# Tuning a minibinder against an Actinomycetes acetyltransferase

The target, a predicted acetyltransferase: MAGGITLRLADTSMRPVVERLGQLERHYLSQFTGDQPGPDGLFDFPRLSRFFTDADHHAFLIHSDGRLAGFCLVRPFDDGASFIHAFFVVRALRRHGVGLAAATELLRSRRGRWVIAFMEQNAPAARFWRQVATEVVGDTWTEELQRAPDNGHAFTLLHVDVDRFERDPS

The starting 79-residue minibinder: MSGEEYRRRKRRIRLYRVVRAILEQLKRSGDGSEEKIKILEEILKELEDEDITSEELDEIVDELEEKQGFYIVIVEFSF

Folding the sequences together gives this model.
């Protein structure tokens, strides 16, 4: 049973916490990207600073039953959609229920269009995000394939339009 | 060099390669508008500046994603 999930907006004082959890996420992703840390031991996390300076960029800490479980980063995407820049649940608390509960709560917290990106090589993420999308909007989400122009790495984008269908009974 | 300088330089180089690849594809296909090609060529010139700041790199990514529709640049920011 996924306990009480909370998404708490992280302000600048919590930036070091997000940075440390972000390193765990970047390390996990490196198995698919081949990215390596720099001479100071840190993986790249592009644009992370914007989540503590820009009014339309939001960082959240995820708690499960009062315990720190992870973080997520949300920012604008093309034409007013919200983009999930990062989403991570720590391995010790990683169960299908915790991640699913946090992600569905995130999507339901903001009406409108969402974009979610993942690499198909990351099969757990590919299954997870399709499950999340289906849980929140049924079969109305769509997907598209994108490839990085410099190295051909493939990413799937899910387009999820939240609450338009469910909140209009007429 | 510092870790921050290392990452900034690595990001600049990657972004330069991405923009060059897009530009080459547009020129090869003949489908790129003159305006879009000109914008990408201007961005390449900006990326030749080895002292370009992280804030300037953020602005270039914003331009490519939000104004020019190159969603492929997302991959740089998803990892």
């Amino acid at each position: 049973m996924a306990g009480g999930i909370t998404l708490r907006l992280a302000d600048t004082s919590m930036r070091p916490v997000v940075e440390r959890l972000g390193q765990l996420e970047r390390h996990y992703l490196s198995q698919f990207t081949g990215d390596q840390p720099g001479p100071d031991g840190l993986f790249d996390f592009p644009r992370l600073s914007r989540f503590f300076t820009d009014a339309d960029h939001h960082a959240f800490l995820i708690h499960s039953d009062g315990r720190l479980a992870g973080f997520c980063l949300v920012r604008p995407f093309d034409d007013g959609a919200s983009f999930i820049h990062a989403f991570f649940v720590v391995r010790a608390l990683r169960r299908h229920g915790v991640g699913l509960a946090a992600a569905t709560e995130l999507l339901r917290s903001r009406r409108g269009r969402w974009v979610i990106a993942f690499m198909e090589q990351n099969a757990p993420a590919a299954r997870f995000w399709r499950q999340v999308a289906t849980e929140v909007v049924g079969d109305t989400w769509t997907e598209e394939l994108q490839r990085a122009p410099d190295n051909g790495h493939a990413f799937t984008l899910l387009h999820v339009d939240v609450d338009r269908f469910e909140r209009d009974p007429s | 060099m510092s870790g921050e300088e290392y990452r900034r330089r690595k990001r600049r180089i990657r972004l330069y390669r991405v923009v060059r690849a897009i530009l080459e594809q547009l020129k090869r296909s003949g489908d790129g508008s003159e305006e879009k090609i000109k914008i990408l060529e201007e961005i390449l010139k900006e990326l030749e500046d080895e002292d370009i700041t992280s804030e300037e790199l953020d602005e270039i990514v914003d331009e490519l994603e939000e104004k020019q529709g190159f969603y492929i640049v997302i991959v740089e920011f998803s990892f």

The target site combines an acidic loop (Asp35 to Asp44), a basic patch (Arg47, Arg50, Arg75), hydrophobic strands bearing Phe77, Phe83 and Phe155, and a loop containing Pro149 and Asp150. The binder's helix 1 meets both loops, helix 3 faces the basic patch, and helix 4 lies against the strands.

None of these binders has been made or tested, so all structures and outcomes are computed. Each variant is compared with the parent sequence, the best design up to that point.

## 1. Ile13 to Lys, Arg28 to Ala, Glu76 to Tyr

Introducing these mutations into the binder raises its predicted affinity. In helix 4, Glu76 only grazes the target's Pro46, whereas tyrosine rests against its Ala148 and Pro149, and the binder shifts position. Binder positions 13 and 28, in helix 1, make no lasting contact before or after. The ring plausibly helps by covering nonpolar surface, though it is not tested alone. All three mutations carry forward.

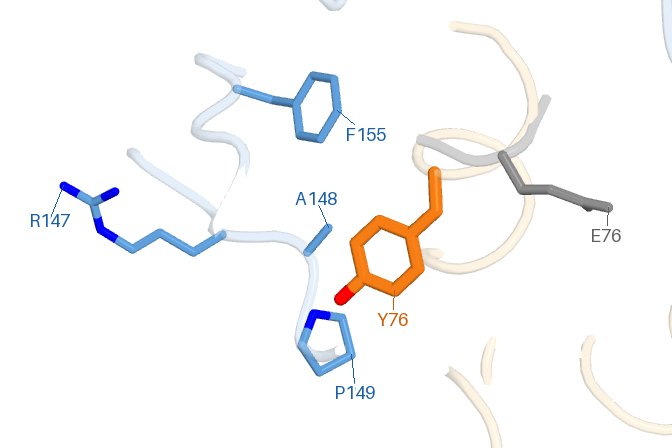
Glu76 to Tyr, with the old side chain gray, the new one orange, and target Arg147, Ala148, Pro149 and Phe155 blue. The close-ups each come from a single predicted structure, whose polar contacts are dashed; the discussion ignores those that don't recur across predictions.

## 2. Val18 to Phe

The binder is modified through Val18 to Phe, and its computed affinity rises. This helix 1 side chain switches from the target's Asp150 to Pro149, which binder Ile22 now also touches. Aromatic rings sit well against proline, which may outweigh the lost salt bridge between binder Arg14 and target Asp150. Phe18 joins the parent sequence.

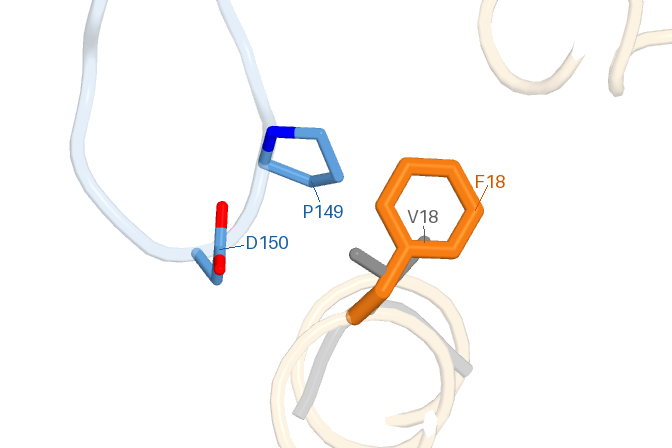
Val18 to Phe beside target Pro149 and Asp150.

## 3. Phe70 to Asp

For the Phe70 to Asp variant, the modelled strength of binding persists. Neither side chain at this loop position engages the target steadily, which probably explains why so different a residue is tolerated. The parent sequence stays.

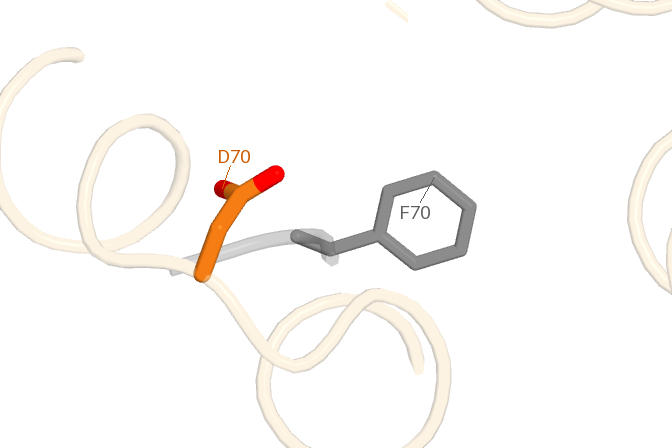
Phe70 to Asp, with no target residue near enough to draw.

## 4. Ile22 to Leu, Asp62 to Gln, Ile74 to Met

It would seem that these mutations leave predicted affinity about where it was. Leu22 still meets target Pro149, and Met74 still meets target Arg75, Phe77 and Phe83. Gln62 gives up helix 3 salt bridges to target Arg47 and Arg50, so these are either dispensable or offset by new contacts elsewhere. None is kept.

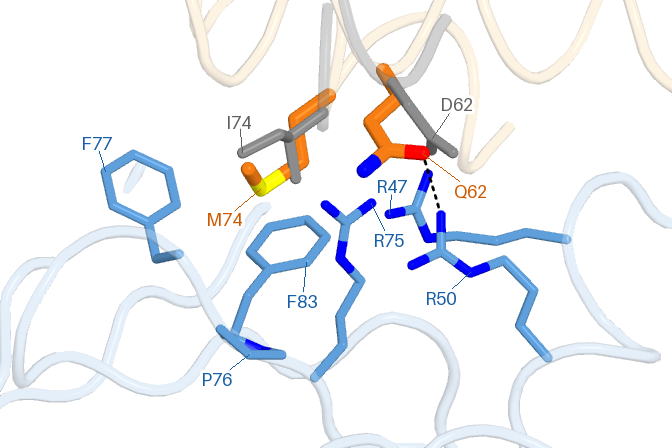
Ile74 to Met and Asp62 to Gln, with target Arg47, Arg50, Arg75, Phe77 and Phe83.

## 5. Tyr6 to Trp

Introducing Tyr6 to Trp keeps expected affinity roughly level. The larger ring in helix 1 retains the target's Gly38 and Pro39 and also reaches Pro37, but the extra coverage apparently adds little by itself. The parent sequence is unchanged.

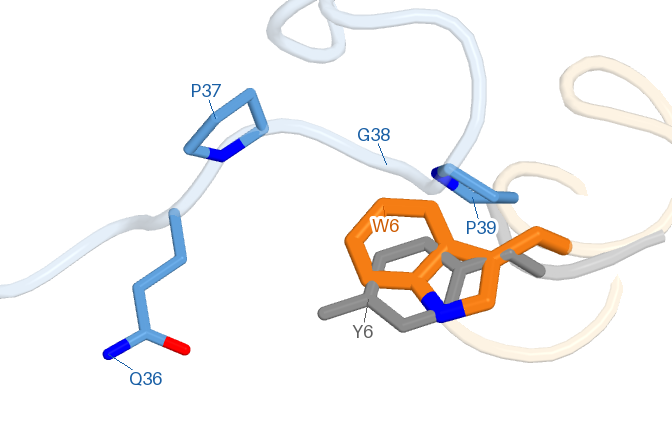
Tyr6 to Trp against target Gln36 through Pro39.

## 6. Tyr6 to Trp, Arg11 to Tyr, Phe70 to Asp, Tyr71 to Ala

With these mutations, the binder's predicted affinity rises. Trp6 again reaches target Pro37, and Asp70 remains free of steady contact. Position 11 leaves target Asp44 and brushes Arg47, while binder Lys10 gains a salt bridge to that aspartate. Ala71 keeps target Phe77 but releases Asp78, and the neighbouring binder Ile72 gains target Arg147 and Ala148.

Since Trp6 and Asp70 are each neutral alone, the benefit may come from position 11, position 71 or the combination. All four carry forward.

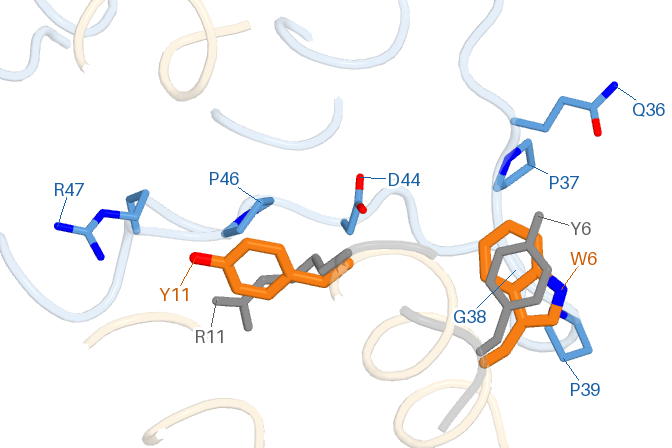
Tyr6 to Trp and Arg11 to Tyr, with target Pro37, Pro39, Asp44 and Arg47.

## 7. Lys10 to Thr

For the Lys10 to Thr variant, computed binding strength holds. Lysine reaches from helix 1 to form salt bridges with target Asp35 and Asp44 and a hydrogen bond to the Gln36 backbone; threonine loses them all. The contacts do not explain this tolerance, although pairing charges often barely repays the cost of shedding their water. Lys10 stays.

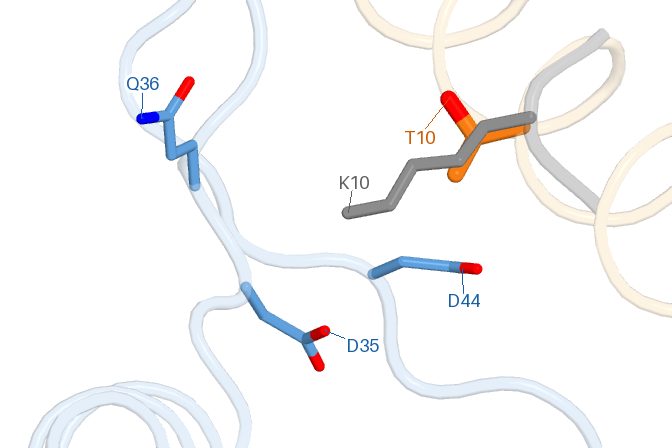
Lys10 to Thr near target Asp35, Gln36 and Asp44.

## 8. Gln25 to Lys

Gln25 to Lys appears to leave modelled affinity much as it was. Glutamine touches target Pro149, while lysine finds no stable partner. Other helix 1 residues cover that proline, perhaps making this contact redundant. The mutation is set aside.

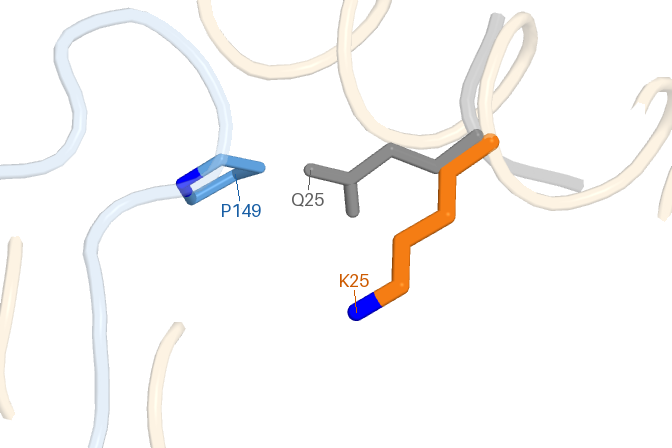
Gln25 to Lys near target Pro149.

## 9. Glu4 to Asp, Arg7 to Lys, Lys10 to Arg, Glu59 to Lys

Introducing this set keeps predicted affinity about the same. Arg10 preserves the bridges to target Asp35 and Asp44. Lys7 still touches target Asp44 but loses the Asp40 bridge and the Leu42 contacts, while binder positions 4 and 59 give up only glancing contacts. The acidic loop seems to tolerate different basic residues. The parent sequence stands.

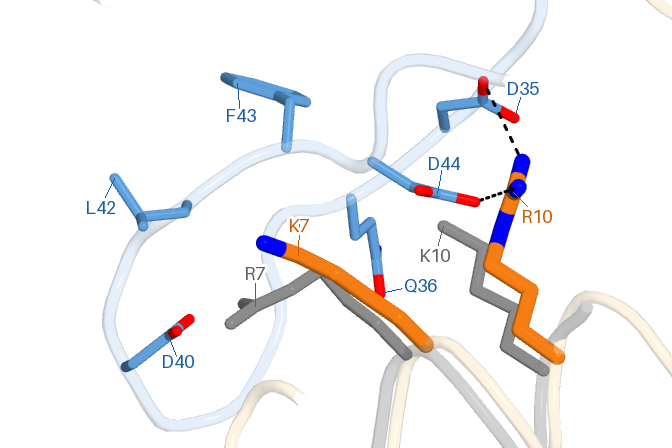
Arg7 to Lys and Lys10 to Arg, with target Asp35, Asp40, Leu42 and Asp44.

## 10. Trp6 to Gln, Gln25 to Trp, Ile74 to Trp

When the binder takes these mutations, its computed affinity falls sharply. The variant cannot be placed reliably, so its contacts are unknown. In the parent sequence, Trp6 covers target Pro37 through Pro39, Gln25 meets target Pro149, and Ile74 sits among target Arg75, Phe77 and Phe83. Tryptophan may overfill that last space, where methionine fits, but the other mutations could contribute. All are discarded.

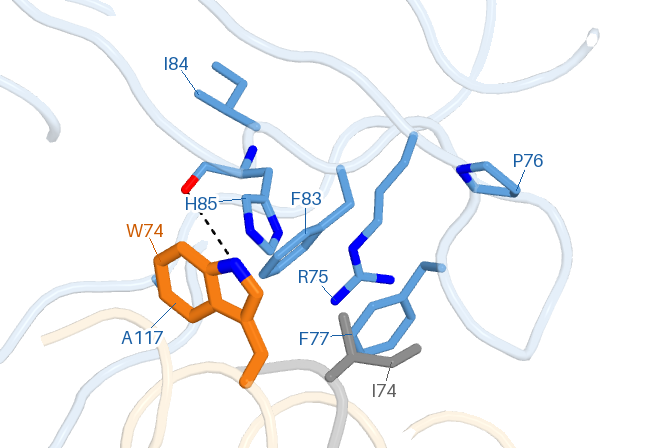
Ile74 to Trp, with target Arg75, Phe77, Phe83 and His85.

## 11. Tyr11 to Trp, Ile22 to Phe, Ala71 to Ile, Val75 to Met

For this variant, the expected strength of binding shrinks. Val75 nestles among target Phe83, Ala117, Phe155 and Leu157, whereas methionine reaches only Ala148 and Phe155. Position 71 moves from target Phe77 to Phe155 and Leu157, and binder Ile72 loses target Gln146 through Ala148. Trp11 meets target Pro46, and Phe22 keeps target Pro149. Added bulk may unseat helix 4, and nothing is retained.

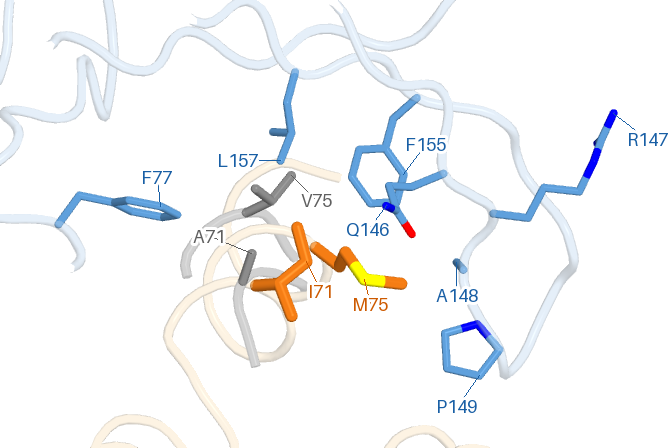
Val75 to Met and Ala71 to Ile, with target Phe77, Ala148, Phe155 and Leu157.

## 12. Gly3 to Asn, Trp6 to Ser, Ser78 to His, Phe79 to Met

It would seem that these mutations leave predicted affinity far lower. Ser6 abandons the target's acidic loop, and the terminal Met79 lacks phenylalanine's contacts with target Leu29 and Met119. His78 loses target Phe83 but forms hydrogen bonds to Arg47 and Arg75, while Asn3 touches target Asp40. These polar gains probably cannot replace aromatic packing at both ends of the binder. The variant is dropped.

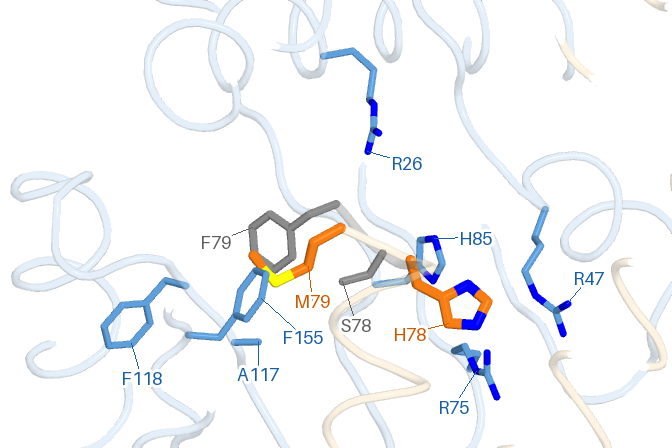
Phe79 to Met and Ser78 to His, with target Arg26, Arg47, Arg75, His85 and Phe155.

## 13. Met1 to His, Arg7 to Ile, Lys10 to Tyr, Ile72 to Val

Introducing these mutations greatly lowers modelled affinity, and no dependable bound arrangement emerges. Met1 only skims the target in the parent sequence, but Arg7 and Lys10 both bridge to the acidic loop. Losing both charges may be too much, even though Lys10 alone is expendable. Shortening Ile72 could also weaken packing on the strands. The parent sequence remains.

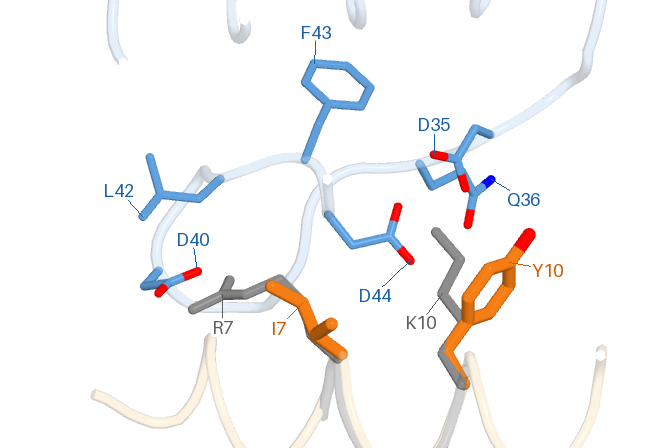
Lys10 to Tyr and Arg7 to Ile, overlaid on the parent's pose near target Asp35, Asp40 and Asp44.

## 14. Glu65 to Arg

The binder is modified through Glu65 to Arg, and its predicted affinity holds steady. This helix 3 charge reversal trades salt bridges with target Arg47 and Arg75 for one with Asp78. The new partner may compensate, but the mutation is not adopted.

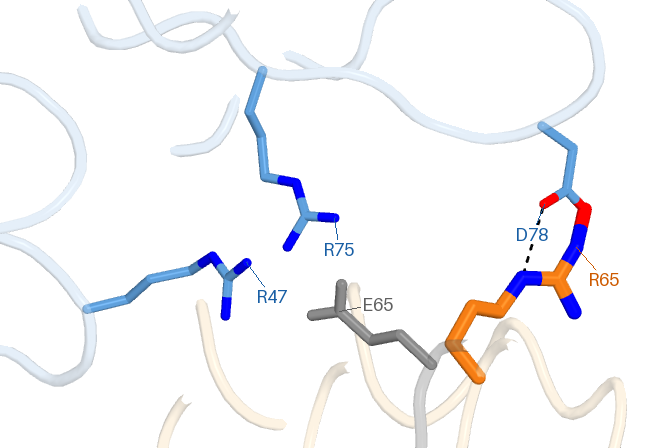
Glu65 to Arg among target Arg47, Arg75 and Asp78.

## 15. Lys10 to Asn, Ile22 to Leu, Tyr76 to His, Phe79 to Leu

For this variant, computed binding strength declines. Leu79 keeps its backbone hydrogen bond to target Arg26 but touches only Phe155 of the hydrophobic pocket. His76 loses tyrosine's hydrogen bond to target Asp150, Asn10 forfeits its salt bridges, and Leu22 stays on target Pro149. Earlier tolerance at binder positions 10 and 22 makes 76 and 79 the likelier causes. None carries forward.

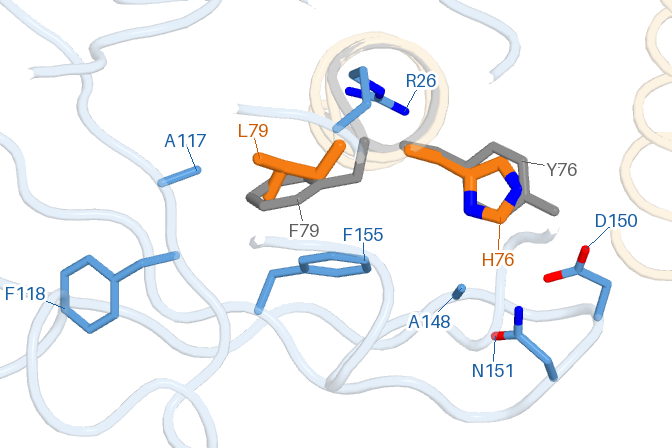
Phe79 to Leu and Tyr76 to His, with target Arg26, Ala148, Asp150 and Phe155.

## 16. Trp6 to Tyr, Tyr11 to Arg, Ile72 to Tyr, Ser78 to Gly

These mutations appear to leave expected affinity much lower. Ile72 lies against target Gln146 through Ala148 and Phe155, but tyrosine makes no steady contact. Gly78 loses target Phe83 and His85, and the binder shifts. The first two mutations restore starting residues, which touch target Gly38, Pro39 and Pro46. A bulky ring and a flexible glycine may disturb helix 4, though the reversions could also matter. The variant is rejected.

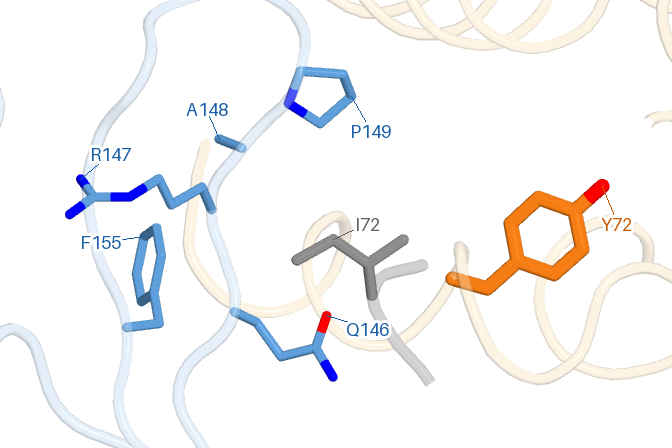
Ile72 to Tyr beside target Gln146 through Pro149 and Phe155.

## 17. Arg17 to Lys, Ser78 to Phe, Phe79 to Asn

Introducing this trio lowers predicted affinity steeply. Polar Asn79 leaves the hydrophobic pocket for target Thr33 and loses the bond to Arg26. Phe78 keeps target His85 but not Phe83, and Lys17 loses arginine's bridge to target Asp150. Binder Val75 also sheds packing. The vacated pocket is a likely cause, perhaps alongside crowding at position 78. Nothing is kept.

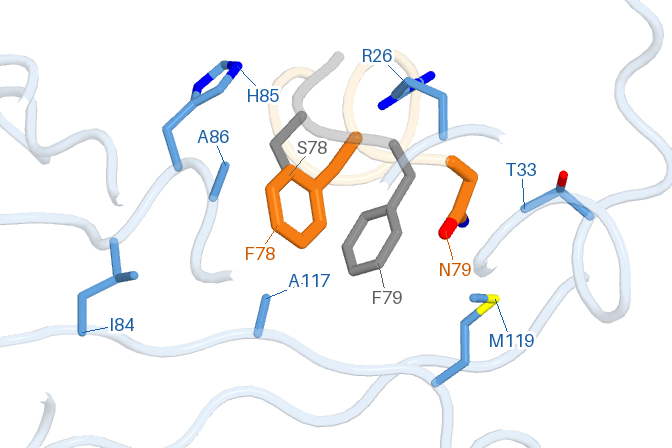
Phe79 to Asn and Ser78 to Phe, with target Arg26, Thr33, His85, Ala117 and Met119.

## 18. Asp62 to Gly, Ile72 to Met, Ile74 to Val, Tyr76 to His

With these mutations, the binder's modelled affinity falls. Gly62 loses the bridges to target Arg47 and Arg50 and may loosen helix 3. Met72 loses target Arg147, while Val74 keeps isoleucine's partners. His76 retains the hydrogen bond to target Asp150 but not tyrosine's packing. Several small losses may add up, and the parent sequence stays.

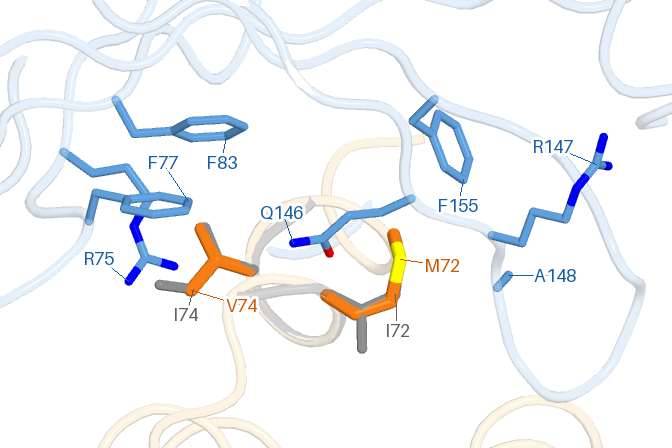
Ile72 to Met and Ile74 to Val, with target Phe77, Phe83, Arg147 and Phe155.

## The resulting design

Variant 6 is the best overall, with far stronger predicted binding than the start. It carries Tyr6 to Trp, Arg11 to Tyr, Ile13 to Lys, Val18 to Phe, Arg28 to Ala, Phe70 to Asp, Tyr71 to Ala and Glu76 to Tyr.

Its sequence: MSGEEWRRRKYRKRLYRFVRAILEQLKASGDGSEEKIKILEEILKELEDEDITSEELDEIVDELEEKQGDAIVIVYFSF

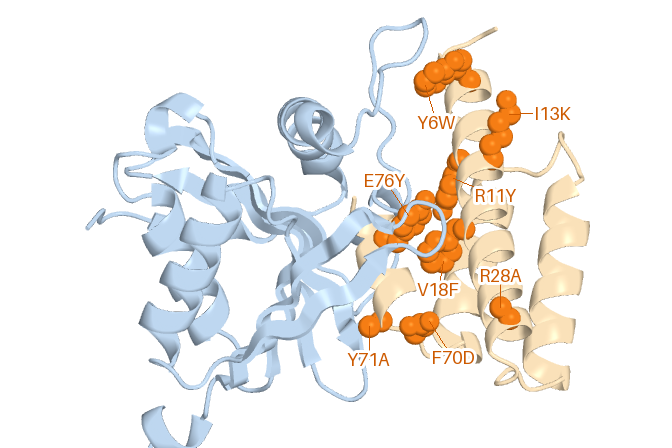
The final complex, with the target pale blue, the binder pale orange and side chains that differ from the start as orange spheres.

## What this target wants

The predictions favor a snug helix 4 against the target's strands: small Ala71 and Ser78, aliphatic Ile72, Ile74 and Val75, and then Phe79 filling the pocket lined by target Leu29, Ala117, Phe118, Met119 and Phe155. They also favor aromatic Phe18 and Tyr76 around the target's Pro149 loop, with Phe18 the only gain isolated by a single mutation.

Facing the acidic loop, the favored binder has an aromatic residue at position 6 and positive charge at 7 or 10. Acidic Asp58, Asp62 and Glu65 complement the target's basic patch, although individual salt bridges often appear replaceable.

The predictions disfavor extra bulk at binder positions 71, 72, 74, 75 and 78, replacement of Tyr76 or Phe79, and removal of both charges at 7 and 10. These cautions come from combined mutations, so each position's share remains an inference.